Engineer: The target is a DUF736 domain-containing protein from Phenylobacterium sp., with the sequence: MTILGHFTQAGEDYAGAVRTLSLSADLRFVRAPSENERAPSHRVMTGEAECGAAWLSQDEACVLNVRLDDPSWPEPVRARLVRGRGDDLLLVWRRPAPE

The starting antibody Fv, numbered sequentially along each chain, is: VH: EVKLHQSGAELVNPGASVKISCKAPGYNFDMLYIEWVKQRPGHGLEWIGEIEIDKGRANYNEKFKDKATFTADTSSNTAYMQLSSLTSDDSAVYYCAKDFIWYWGQGTTVTVSS VL: DIELTQSPSSMYASLGERVTITCKASQDIEYIDNWFQQKPGKSPKTLIYHQSILMDGVPSRFSGSGSGQDYSLIISSLEFEDMGIYYCLQEGSSPDTFGGGTKLELK

This is the structural model for those sequences.
């Protein structure tokens, strides 16, 4: 499990950054309410561009299930926004098993 | 606190198969990995494998690839593990888990009659 | 496969004692992903994730540390409710592997 970045909560939104070897982006998880429970609870924004979606987790430690996507990637990246120490939130990722 | 609900205990004959269910209520099911773990008395915990729910993509521990089969039904928010060709070595408690194995089901006891 | 060797396999300790449980990996790993506690007849309960972060409701007397191949779970002052079996887990390399467990009993 790898930490991709650190986030903080602002109301129903979250903001922070992804910092990896090849990724450097400021991200906002912007609340987008829907009556459809299966629809995303948040949009993932980098500036004005939408780069993913997130769903509220029903779990205690996990806040959001996150999907990030980019046209240059072979498939979307799945991550979780989880509680760290204090008010810190961690965007965590694990490389999927092959095939 | 426990979000995963597993099917009840099974008593089965050698050579039979059994299918264990793991229900994960809520709207997040398609985003989950569901993982399966075996626990025998005195043998600790063994990871059987995982299934990526929305793609139906399973990854098996090599030790269990001919024993276990994972499936899922997104309409019922339920994952399944089938164990085949049961022997006494398959008598164990089986758990499902989610979220990097942070949250566990209550376990399903399988007893293969000797 | 990465093998996790826990030590000791069982131990007796007194209330208030500092307890250290070790988990040795067969090769370098970045960190132990999780530490679990299991009470008799119960599902495992996650205490620590990402090596050192306590799950909500886990007492501050628990801590995790380590690097390379050598990792530890520490209980700074043993309480009666800390009896049980403790496991480490790595998820960095497939297949996921658990340590063999450490049974902790009151002296």
């Amino acid at each position: 499990m790898t930490i991709l970045g650190h986030f903080t909560q602002a109301g129903e939104d979250y903001a922070g950054a992804v910092r990896t070897l090849s990724l450097s982006a400021d991200l906002r998880f912007v609340r987008a309410p829907s009556e459809n429970e299966r629809a995303p609870s948040h949009r993932v924004m980098t500036g004005e561009a939408e780069c993913g979606a997130a769903w509220l987790s029903q779990d205690e430690a996990c806040v959001l299930n996150v999907r990030l996507d980019d046209p240059s990637w072979p498939e979307p990246v799945r991550a979780r926004l989880v509680r760290g120490r204090g008010d810190d939130l961690l965007l965590v990722w694990r490389r999927p098993a092959p095939e | 606190e426990v979000k995963l609900h597993q099917s009840g205990a099974e008593l089965v004959n050698p050579g039979a198969s059994v299918k264990i269910s793991c229900k994960a209520p809520g709207y997040n099911f398609d985003m989950l990995y569901i993982e399966w773990v075996k626990q025998r008395p005195g043998h600790g915990l063994e990871w059987i494998g995982e299934i990526e729910i929305d793609k139906g993509r399973a990854n098996y521990n090599e030790k269990f690839k001919d024993k276990a089969t994972f499936t899922a039904d997104t309409s019922s928010n339920t994952a399944y593990m089938q164990l085949s060709s049961l022997t006494s070595d398959d008598s164990a408690v089986y758990y499902c888990a989610k979220d990097f194995i942070w949250y566990w089901g209550q376990g399903t006891t399988v007893t293969v009659s000797s | 496969d990465i093998e996790l060797t826990q030590s000791p396999s069982s131990m007796y300790a007194s209330l208030g004692e500092r307890v250290t449980i070790t988990c040795k990996a067969s090769q370098d790993i970045e960190y132990i992903d999780n530490w679990f506690q299991q009470k008799p007849g119960k599902s495992p309960k996650t205490l620590i994730y990402h090596q050192s972060i306590l799950m909500d409701g886990v007492p501050s007397r628990f801590s995790g540390s380590g690097s390379g191949q050598d990792y530890s779970l520490i209980i700074s002052s043993l309480e009666f409710e800390d009896m049980g079996i403790y496991y480490c887990l790595q998820e960095g390399s497939s297949p996921d592997t658990f340590g063999g467990g450490t049974k902790l009993e009151l002296k």

Analyst: All structures and binding effects here are computed, not measured, and may be mistaken.

Engineer: Heavy-chain D99 in CDR-H3 forms a salt bridge with target R80 but sits near target D59. With D99→N, would the complex be more or less stable?

Analyst: About equally stable, in the prediction. The asparagine hydrogen-bonds to R80 through its backbone. Removing the charge loses both an attraction and a repulsion, which may cancel.

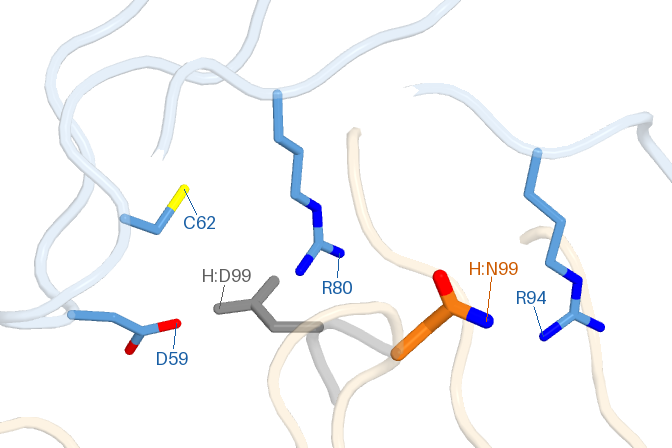
Heavy-chain D99→N near target D59, R80 and R94, with the old side chain gray, the new one orange and target residues blue. Dashes in these pictures mark polar contacts in a single prediction; the text counts only contacts that most of the models share.

Engineer: Heavy-chain L32 in CDR-H1 only grazes target R80. Is L32→V likely to strengthen binding?

Analyst: No, it is predicted to be neutral. Valine grazes R80 too, so a smaller hydrophobic residue seems to serve equally well.

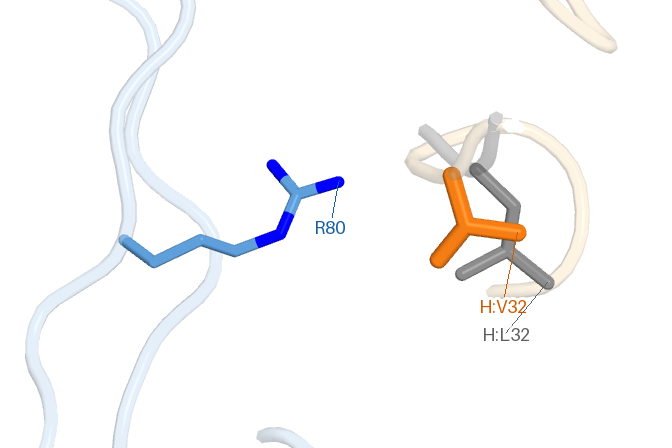
Heavy-chain L32→V beside target R80.

Engineer: Heavy-chain Y27 in CDR-H1 lies against target E37, L56 and Q58 and hydrogen-bonds to the L56 backbone. Does Y27→V make the binder less sticky?

Analyst: No, it is modelled as about equally sticky. Valine keeps only the E37 contact, suggesting the ring's other interactions add little. The starting design remains the running best.

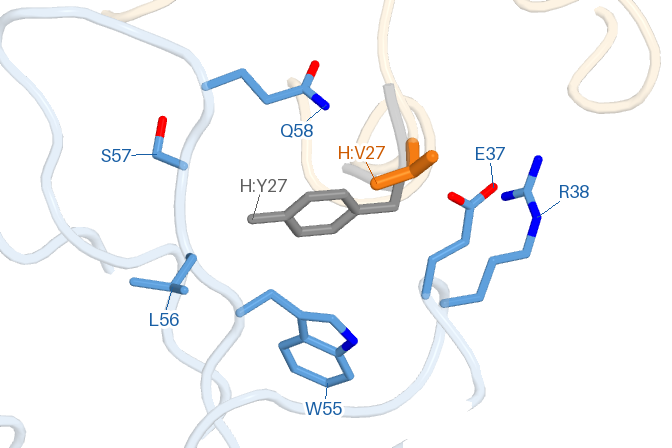
Heavy-chain Y27→V with target E37, L56 and Q58.

Engineer: How does heavy-chain D99→N/light-chain S94→Y look? D99 lies between target R80 and D59, while S94 in CDR-L3 has no steady target contact.

Analyst: Promising: predicted binding improves, and this variant becomes the running best. Y94 rests on target A97 and N99 just brushes R80, though heavy-chain E35 and E50 lose their salt bridges to target R94. Since D99→N alone is neutral, the tyrosine's added contact probably helps, by itself or together with N99.

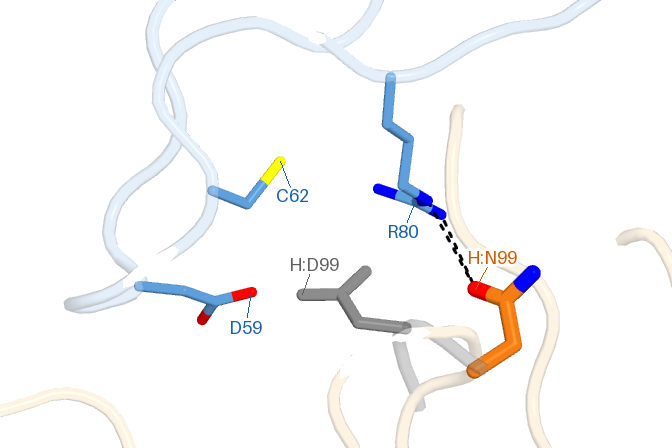
Heavy-chain D99→N with target D59, C62 and R80.

Engineer: Heavy-chain F100 in CDR-H3 nestles among target M1, R80, V92, W93 and R94. Does F100→D cost us anything?

Analyst: Yes, predicted binding is lost. Aspartate keeps only a faint contact with R80. Despite the nearby arginines, a small charged group apparently cannot replace a ring covering so much nonpolar surface.

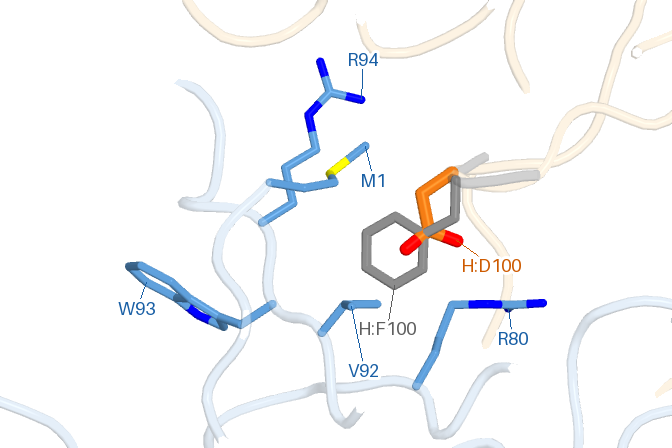
Heavy-chain F100→D among target M1, R80, V92, W93 and R94.

Engineer: In the running best, heavy-chain L32 lightly touches target R78 and R80. Would L32→K make the complex more or less stable?

Analyst: Far less stable, by the prediction. The binder has no reliable placement, so new contacts cannot be read. As valine is tolerated, the likely trouble is a positive charge beside those arginines, or disruption of the loop itself.

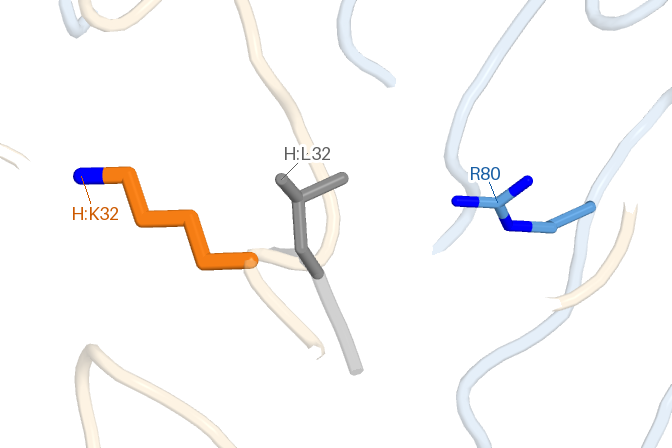
Heavy-chain L32→K near target R80.

Engineer: Back to heavy-chain F100 and its patch around target M1, V92 and W93. Is F100→K likely to strengthen binding?

Analyst: No, it is predicted to weaken it. Lysine lies along target R80 but brings its charge close to target R94 and gives up the hydrophobic contacts. With either charge unfavorable, the site probably needs nonpolar bulk.

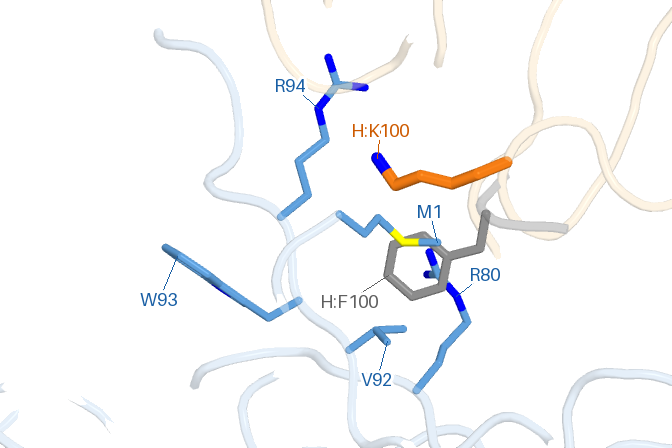
Heavy-chain F100→K among target M1, R80, V92, W93 and R94.

Engineer: Heavy-chain D54 in CDR-H2 makes a salt bridge with target R78. Does D54→T leave the binder less sticky?

Analyst: Yes, much less sticky in the model, with no dependable binding arrangement. Threonine cannot pair its side chain ionically with arginine, which suggests this bridge helps anchor the loop.

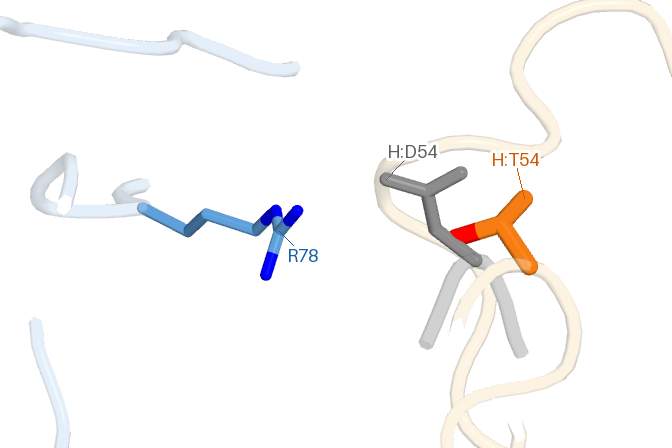
Heavy-chain D54→T near target R78.

Engineer: Its neighbor, heavy-chain K55, forms a salt bridge with target E75. How does K55→R look?

Analyst: Promising: computed binding improves, and R55 joins the running best. The same bridge persists, so the contacts alone don't explain the gain. Arginine's flat, forked tip may engage the carboxylate better.

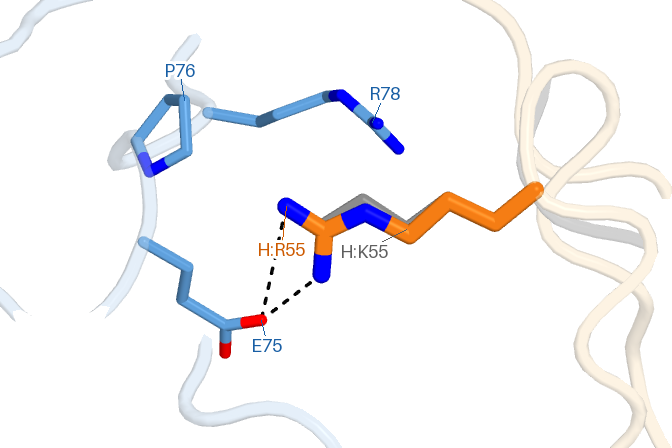
Heavy-chain K55→R with target E75, P76 and R78.

Engineer: Heavy-chain M31 in CDR-H1 rests against target W55 and N65. Light-chain Y94 contacts target R94 and A97, hydrogen-bonding to the former. Does heavy-chain M31→F/light-chain Y94→S cost us anything?

Analyst: Yes, a great deal of predicted binding. F31 keeps the methionine's partners and adds target V66 and R78, while S94 has no lasting contact. The missing tyrosine, the stiffer ring at 31, or both could be responsible.

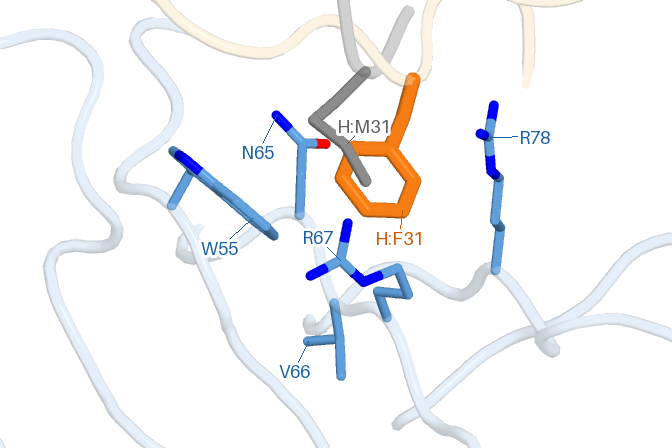
Heavy-chain M31→F with target W55, N65, V66 and R78.

Engineer: Heavy-chain N28 in CDR-H1 skims target W55, L56, S57 and N65. With N28→V, would the complex be more or less stable?

Analyst: Less stable, as modelled. Valine settles against W55, so the contacts offer no clear explanation. A branched nonpolar residue may suit the loop's shape or its partly polar surroundings less well.

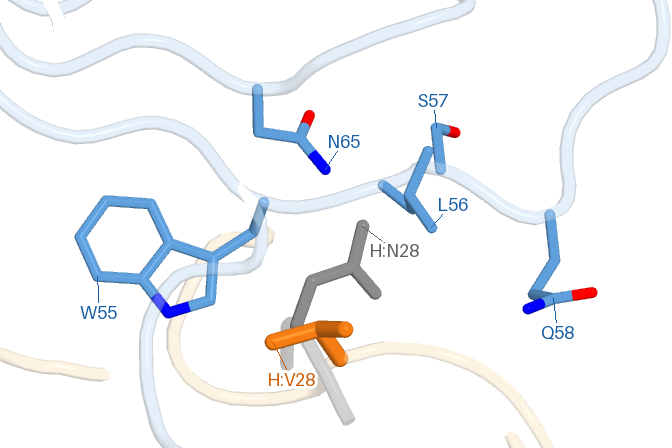
Heavy-chain N28→V near target W55, L56, S57 and N65.

Engineer: Light-chain I53 in CDR-L2 sits against target G84. Is I53→S likely to strengthen binding?

Analyst: No, the prediction is weaker binding. Serine only grazes target R83 and G84. Glycine leaves the backbone exposed, and isoleucine probably covers it in a way the short, polar serine cannot.

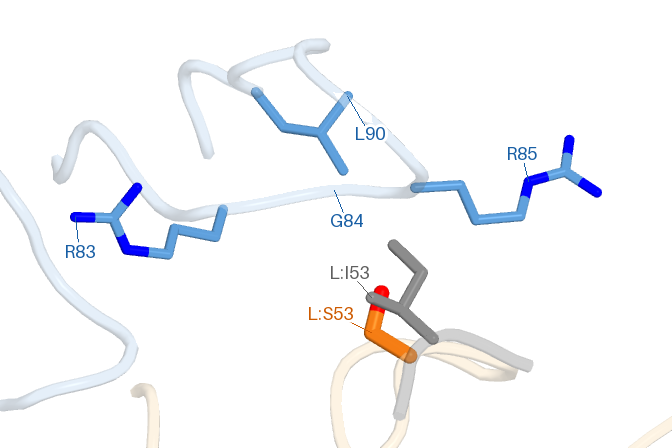
Light-chain I53→S with target R83, G84 and R85.

Engineer: Light-chain Y31 in CDR-L1 leans on target M1 and hydrogen-bonds to its backbone. Does Y31→S make the binder less sticky?

Analyst: No, about equally sticky in the prediction, so the running best keeps Y31. Serine hardly reaches M1. Heavy-chain F100 and light-chain H50 also contact that residue, which may make the tyrosine dispensable.

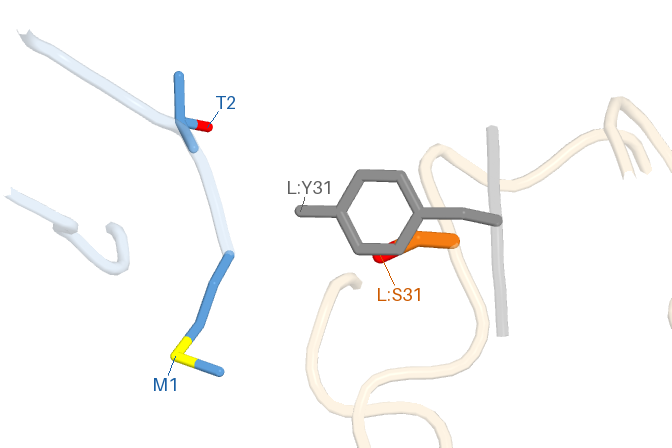
Light-chain Y31→S beside target M1 and T2.

Engineer: How does heavy-chain M31→F/light-chain D33→F look? M31 contacts target W55 and N65, and D33 in CDR-L1 hydrogen-bonds to the backbone of target M1.

Analyst: Very poor; predicted binding deteriorates sharply. F31 again reaches target V66 and R78 and adds a backbone hydrogen bond to target R80, while F33 loses hold of the target. Both variants containing F31 fare badly despite its extra contacts. That makes it suspect, but each also removes a light-chain hydrogen bond, so the cause is unresolved.

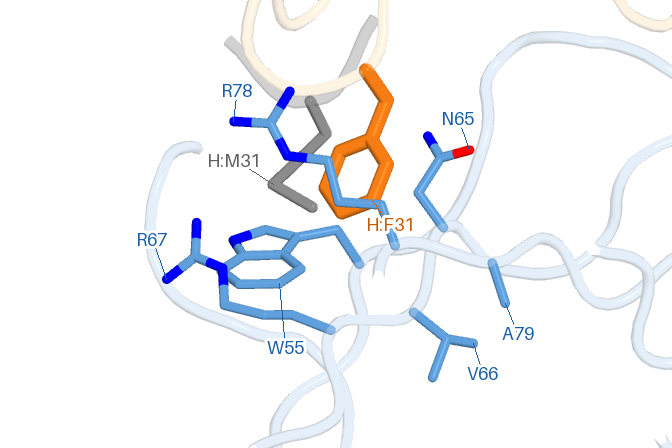
Heavy-chain M31→F with target W55, N65, V66, R67 and R78.

Engineer: Heavy-chain N28 skims the target around W55, and light-chain H50 in CDR-L2 lies against target M1. Does heavy-chain N28→I/light-chain H50→N cost us anything?

Analyst: Yes, the predicted loss is large, and the model finds no convincing way to seat the binder. Isoleucine may repeat valine's problem at 28, and asparagine may cover M1 less well than a ring. Their shares cannot be separated.

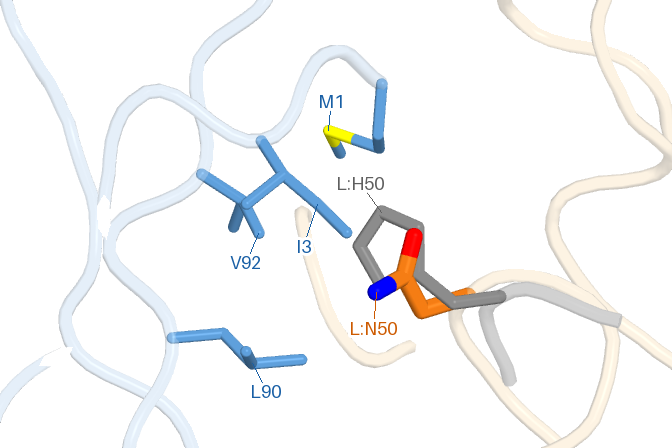
Light-chain H50→N near target M1, I3, L90 and V92.

Engineer: Heavy-chain Y33 in CDR-H1 makes only glancing contact with target R78, R80 and P96. Would Y33→T make the complex more or less stable?

Analyst: More stable, in the prediction, and T33 enters the running best. Threonine hydrogen-bonds to R78. A short polar side chain probably fits beside this arginine better than a large, loosely engaged ring.

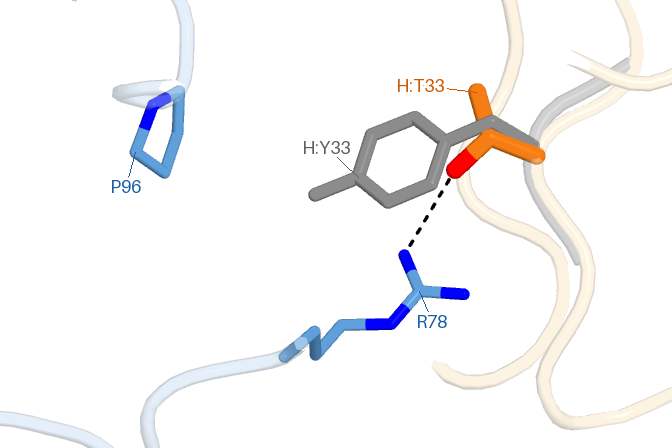
Heavy-chain Y33→T with target R78 and P96.

Engineer: Heavy-chain D54 bridges to target R78, while light-chain D56 in CDR-L2 sits near the like-charged target E60. Is heavy-chain D54→G/light-chain D56→F likely to strengthen binding?

Analyst: No, it is predicted to weaken it. F56 rests against E60 without the repulsion, but G54 has no steady contact, and heavy-chain R55 now lies close to the positive R78. Given the D54→T result, the lost bridge is the likelier cause, though F56's own effect is unknown.

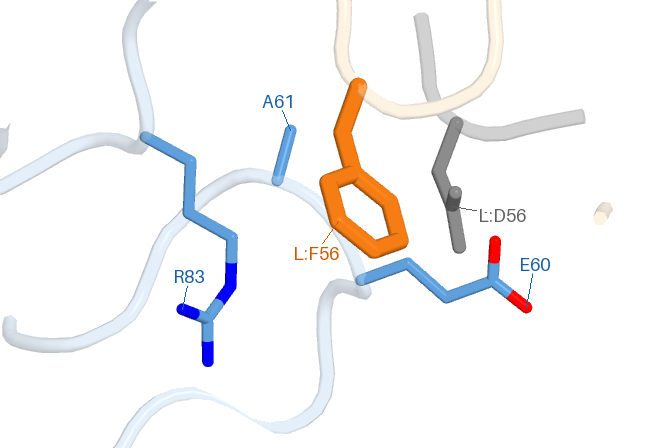
Light-chain D56→F with target E60, A61 and R83.

Engineer: Which design is best overall?

Analyst: The one with heavy-chain Y33→T/K55→R/D99→N and light-chain S94→Y. It is predicted to bind far better than the start, with moderate confidence in the modelled interface.

Its sequences are: VH: EVKLHQSGAELVNPGASVKISCKAPGYNFDMLTIEWVKQRPGHGLEWIGEIEIDRGRANYNEKFKDKATFTADTSSNTAYMQLSSLTSDDSAVYYCAKNFIWYWGQGTTVTVSS VL: DIELTQSPSSMYASLGERVTITCKASQDIEYIDNWFQQKPGKSPKTLIYHQSILMDGVPSRFSGSGSGQDYSLIISSLEFEDMGIYYCLQEGSYPDTFGGGTKLELK

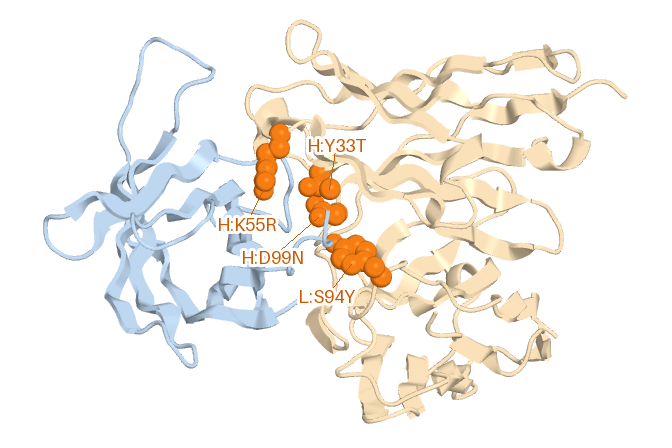
The whole final complex, with the target pale blue, the binder pale orange and side chains that differ from the start as orange spheres.

Engineer: What does this target want from a binder?

Analyst: The predictions favor acidic and small polar partners for target R78: aspartate at heavy-chain 54, alongside E52, and threonine at heavy-chain 33. Target E75 pairs with a positive residue at heavy-chain 55, where arginine does better than lysine.

They also favor covering the target's surface with phenylalanine at heavy-chain 100 for the patch around M1 and W93, isoleucine at light-chain 53 over G84, and probably tyrosine at light-chain 94 against R94 and A97. The tyrosines at heavy-chain 27 and light-chain 31 appear to matter less.

They argue against a charge at heavy-chain 100, lysine at heavy-chain 32, branched hydrophobic residues at heavy-chain 28 and removing the acid at heavy-chain 54. Phenylalanine at heavy-chain 31 remains doubtful, and extra contacts alone do not ensure better predicted binding.